The target is an intein N-terminal splicing region from Lachnospiraceae.

Target sequence: MAKKETLKVEKEKKVTTTKKETKEVQIYFQYGDREVNESDVNEKIKSALEEQGHKESIKTMDIYVKPEENAAYYVVNKTETGKVELF

Starting minibinder: GIKKLEVDVEPDPEDPGYVTIIITFIYDEFNKVTFRIYLPKSDAPRFLRTFMRNLRREIEKVEDPEVKRALREALEKARKLLLEFELKNN

Every structure and outcome here is computed by a prediction model, and none is measured in an experiment.

## Variant 1: I37L/T50I

Is I37L/T50I bad news for binding? No, the prediction is neutral. On the binder's third strand, Leu37 keeps Ile37's contacts with the target's Phe29 and Val65 but loses Tyr31. In the binder's first helix, Ile50 rests against target Gln30 as Thr50 did, and binder Phe25 gains a contact with target Phe29. The starting sequence remains the working design.

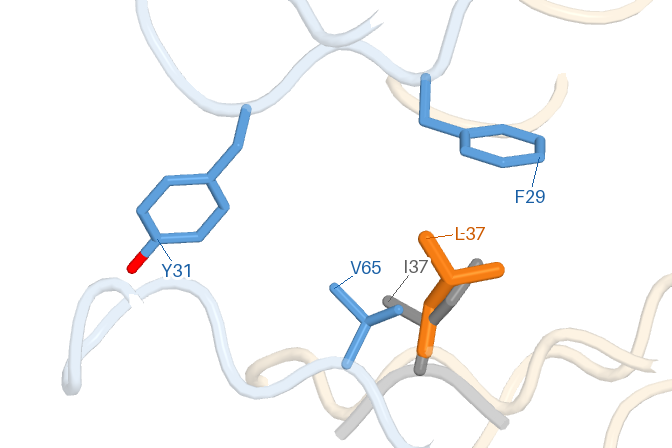
I37L beside target Phe29, Tyr31 and Val65, with the old side chain gray, the new one orange and target residues blue. These views use one predicted model apiece and draw its polar contacts as dashes; the text goes by what most predictions agree on, which may be fewer bonds.

## Variant 2: F30L

What is the predicted effect of F30L on binding? None. This binder loop position only grazes the target's Lys59 and Thr60 with either side chain, so the ring probably contributes little. Binder Ile37 and Phe47 lose touch with target Tyr31 at no apparent cost.

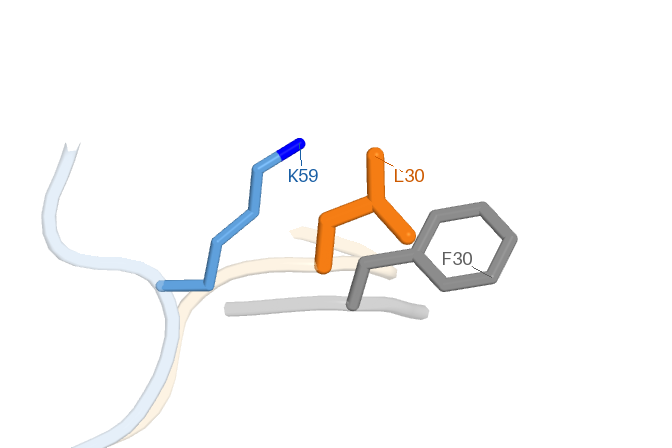
F30L beside target Lys59.

## Variant 3: N31E

How would you summarise the effect of N31E? Predicted binding is unaltered. On the binder's third strand, Glu31 only skims target Ile58 and Lys59, like the asparagine before it, and forms no salt bridge with the lysine. Elsewhere, binder Phe25 reaches target Phe29 and binder Tyr27 hydrogen-bonds to target Glu38, without a clear benefit.

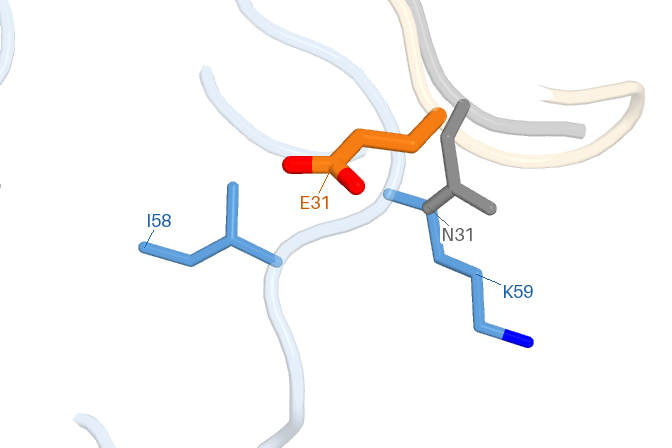
N31E beside target Ile58 and Lys59.

## Variant 4: Y27W

Does Y27W spell trouble for binding? No, the model sees little difference. Tyr27, on the binder's second strand, only brushes target Glu38, and the bulkier tryptophan finds no lasting partner. Binder Ile2 also loses target Val25, while binder Ile37 and Phe47 lose target Tyr31. The working design stays as it is.

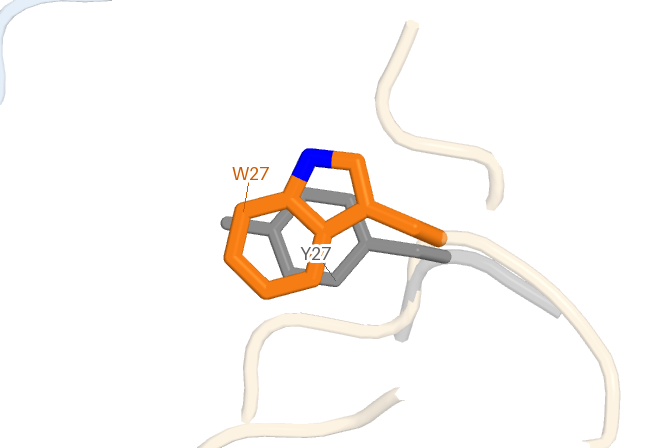
Y27W, with the old binder laid onto the new pose and no target residue close enough to draw.

## Variant 5: K32S

What verdict describes predicted binding after K32S? Unchanged. Lys32, on the binder's third strand, hydrogen-bonds to target Lys59 and Met61 from backbone to backbone. Serine makes the same bonds, which suggests that the long, charged side chain is dispensable.

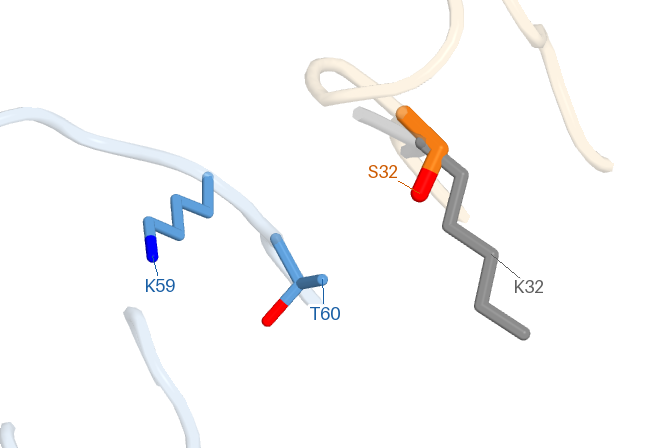
K32S beside target Lys59 and Thr60.

## Variant 6: F35L/F47W

What does F35L/F47W do to binding, in brief? It leaves the prediction about level. Phe35, on the binder's third strand, lies against target Phe29, Glu38, Val41 and Ile63, and the smaller leucine keeps all but Val41. In the binder's first helix, Trp47 gives up Phe47's contacts with target Phe29 and Tyr31 and merely grazes Gln30. Binder Ile23 loses target Phe29, and binder Ile37 loses target Tyr31. The pair is tolerated despite the thinner packing, but is not kept.

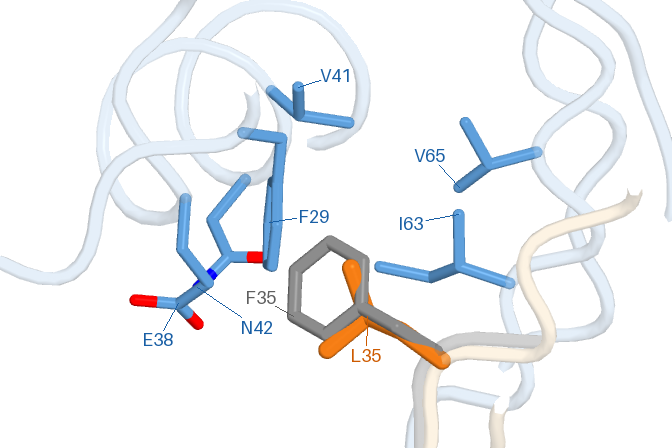
F35L among target Phe29, Glu38, Val41, Asn42, Ile63 and Val65.

## Variant 7: N31D

Is N31D a setback for binding? No, it is predicted to be neutral. The binder's Asn31 skims target Ile58 and Lys59, and aspartate skims only Lys59. Binder Phe25 again picks up target Phe29. Neither acid tried here helps, probably because the position is too loosely engaged.

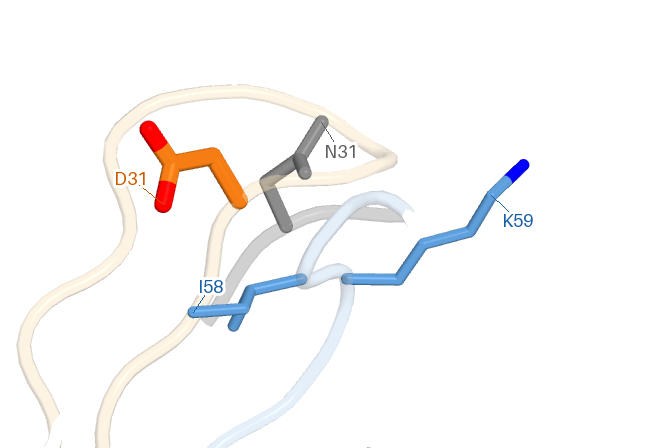
N31D beside target Ile58 and Lys59.

## Variant 8: K32R/F47Y

What is the modelled effect of K32R/F47Y? Negligible. The binder's Arg32 preserves the backbone bonds to target Lys59 and Met61, as serine did. Binder Tyr47, a phenylalanine with an added hydroxyl, stays against target Phe29 but loses Tyr31. The working design is still the starting sequence.

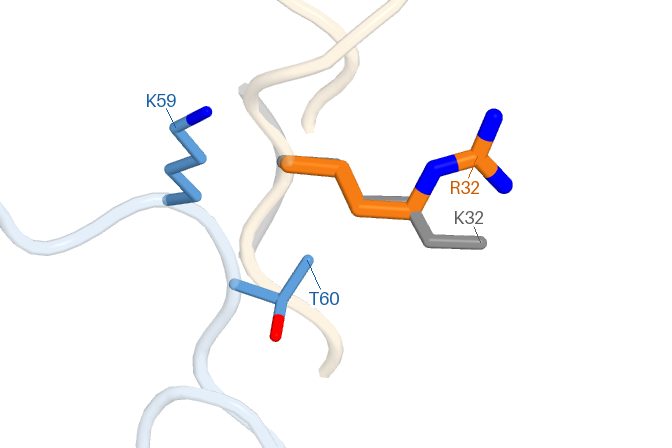
K32R beside target Lys59 and Thr60, with the old binder laid onto the new pose.

## Variant 9: F30D

How would you sum up F30D? Predicted binding is enhanced. The contacts do not explain it, since Asp30 in the binder's loop only grazes target Lys59 and Thr60, as Phe30 did. Leucine was neutral here, so removing the ring seems insufficient. A negative charge near the target's lysine may help, or aspartate may suit the loop's shape. F30D enters the working design.

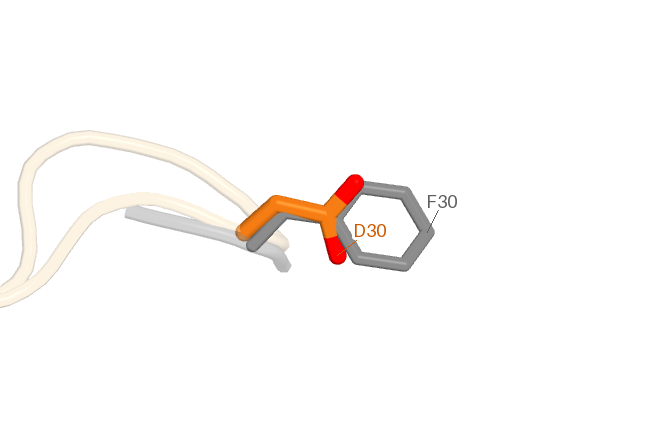
F30D, with no target residue close enough to draw.

## Variant 10: R36T

Does R36T hurt binding? No, the prediction holds steady. Arg36, on the binder's third strand, forms a salt bridge with target Asp62. Threonine loses that bridge but keeps the backbone bonds to target Ile63 and Val65 and the contact with Tyr64. The charge pair therefore seems optional, although the change is not kept.

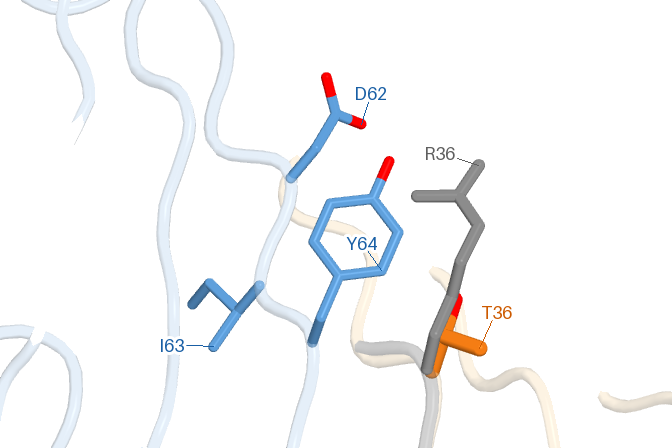
R36T beside target Asp62, Ile63 and Tyr64.

## Variant 11: K32S

With Asp30 in place, what verdict describes the predicted effect of K32S? None. The binder's Ser32 once more retains the lysine's backbone bonds to target Lys59 and Met61, again suggesting that the main chain does the work. Lys32 stays.

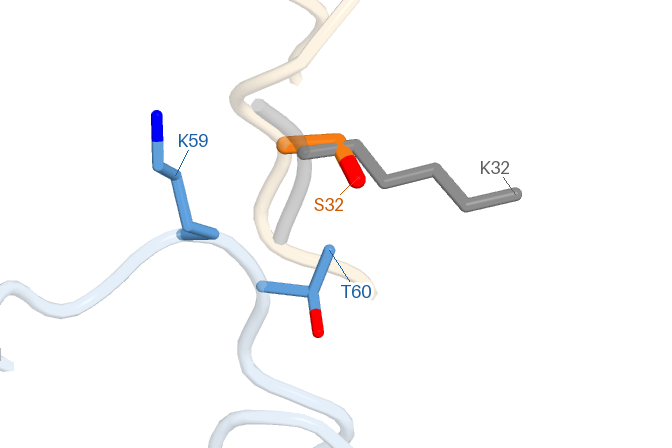
K32S in the Asp30 design, beside target Lys59 and Thr60.

## Variant 12: Y18D

What is the upshot of Y18D for binding? It is predicted to stay about the same. Tyr18, on the binder's second strand, leans on target Glu68 and hydrogen-bonds to it. Aspartate, shorter and of the same charge as that glutamate, makes no lasting contact. The lost interaction appears nonessential, and the working design keeps Tyr18.

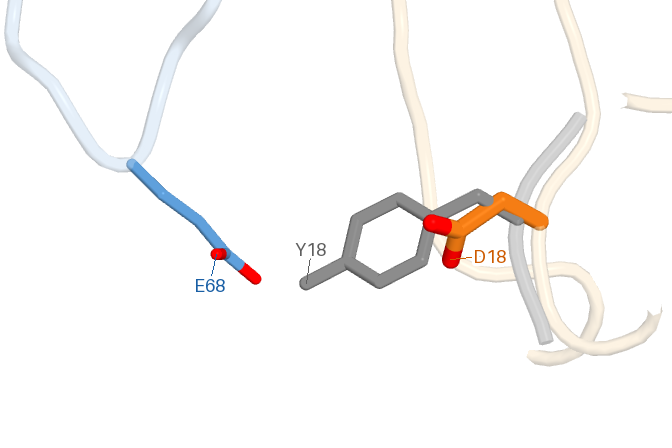
Y18D beside target Glu68.

## Variant 13: R36Y/P40R

Is R36Y/P40R bad news for binding? No, good news: predicted binding rises. Both changes lie on the binder's third strand. Tyr36 trades arginine's salt bridge with target Asp62 for a hydrogen bond and close packing with that residue, keeping the Tyr64 contact and the backbone bonds to Ile63 and Val65. Binder Pro40 only brushed target Tyr31 and Glu68, whereas Arg40 forms a salt bridge with Glu68.

Either the ring's broad surface or the new charge pair could be responsible, as neither change is tested alone. Both join Asp30 in the working design.

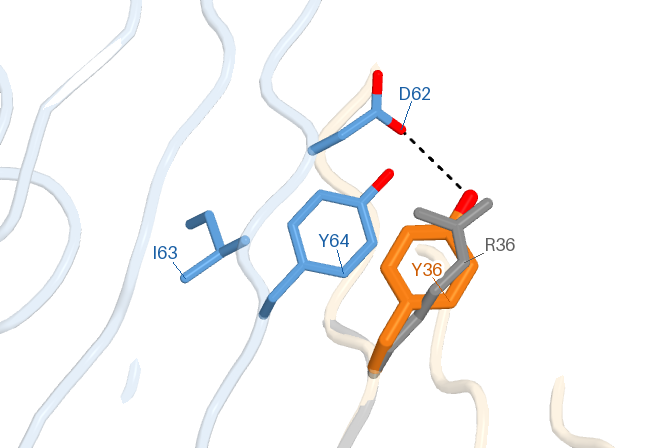
R36Y beside target Asp62, Ile63 and Tyr64.

## Variant 14: R53P

Which verdict captures the predicted effect of R53P on binding? Decline. Neither residue makes a lasting target contact, but the position lies in the binder's first helix, next to the interface residue Asn54. Proline cannot donate the backbone hydrogen bond a helix needs, so it plausibly distorts this one. Binder Ile23 loses target Phe29 and binder Leu71 loses target Val25, although binder Leu55 gains target Ile27. Arg53 stays.

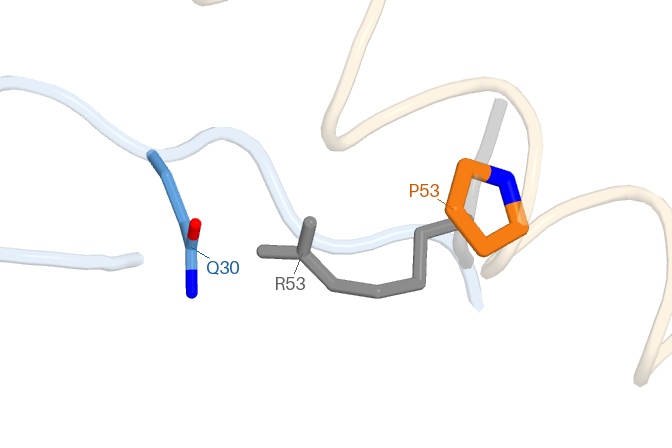
R53P near target Gln30.

## Variant 15: R46D

In short, what does R46D do? It leaves computed binding essentially unaltered. From the binder's first helix, Arg46 hydrogen-bonds to the backbone of target Gly32. The short, acidic aspartate has no lasting contact, so that bond seems to contribute little. The change is not kept.

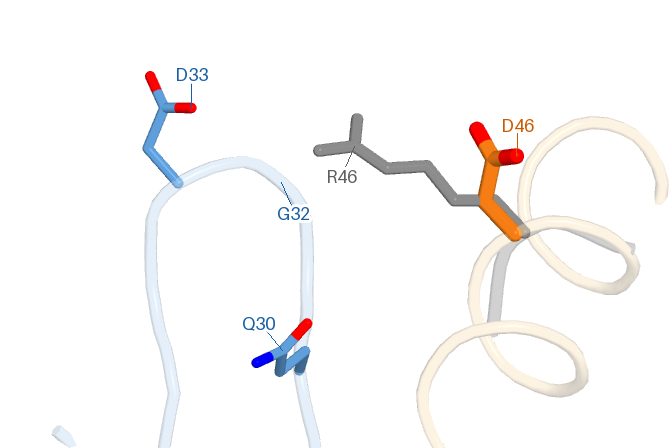
R46D near target Gln30, Gly32 and Asp33.

## Variant 16: F35N

Does binding suffer with F35N? No, it is predicted to improve. Of the binder Phe35's contacts with target Phe29, Glu38, Val41 and Ile63, the small, polar asparagine retains only Phe29. Binder Tyr36 also loses its hydrogen bond to target Asp62. Meanwhile, binder Ile37 and Phe47 regain target Tyr31, and binder Phe51 reaches target Phe29.

Asparagine may let its neighbours settle against these rings, or suit the nearby target Glu38 better than a hydrophobic group does. Both ideas are tentative: the Tyr31 contacts come and go in neutral variants, and the smaller leucine brought no gain when paired with F47W. F35N is carried forward.

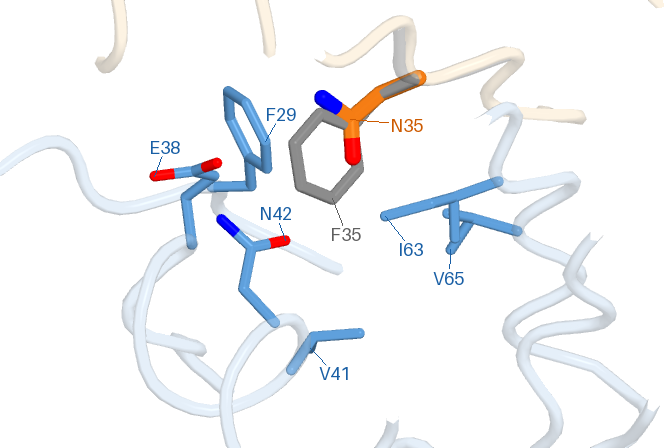
F35N among target Phe29, Glu38, Val41, Asn42, Ile63 and Val65.

## What this target wants

The best design carries F30D/F35N/R36Y/P40R. It is predicted to bind far better than the starting sequence, and its interface is modelled with confidence.

Final sequence: GIKKLEVDVEPDPEDPGYVTIIITFIYDEDNKVTNYIYLRKSDAPRFLRTFMRNLRREIEKVEDPEVKRALREALEKARKLLLEFELKNN

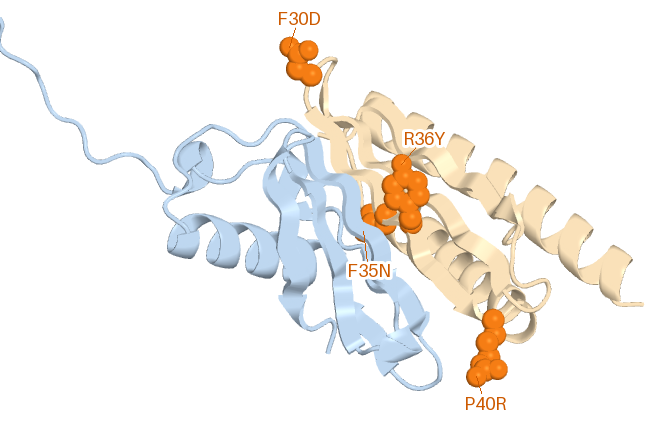
The final complex, with the target pale blue, the binder pale orange and the side chains that differ from the start as orange spheres.

The predictions favor a binder strand paired with the target's backbone, with binder positions 32, 34 and 36 bonding to target Lys59, Met61, Ile63 and Val65. Position 32 accepts varied side chains. Beside this strand, hydrophobic binder residues Ile23, Phe25, Ile37, Phe47 and Phe51 cover the target's patch of Ile27, Phe29 and Tyr31, while binder Tyr38 lies against target Tyr64 and Lys66. From the helix, the binder's polar Asn54 and Glu58 hydrogen-bond to the target backbone around Gln26.

In the binder, the predictions also favor aspartate at 30, asparagine over phenylalanine at 35, and the combination of tyrosine at 36 with arginine at 40, facing target Asp62 and Glu68 respectively. Acids at 31 and tryptophan at 27 offer no predicted gain, and the hydrogen bonds from Tyr18 and Arg46 each appear dispensable. The change to avoid is proline at 53, and by inference others that disrupt that helix, even where the side chain has no hold on the target.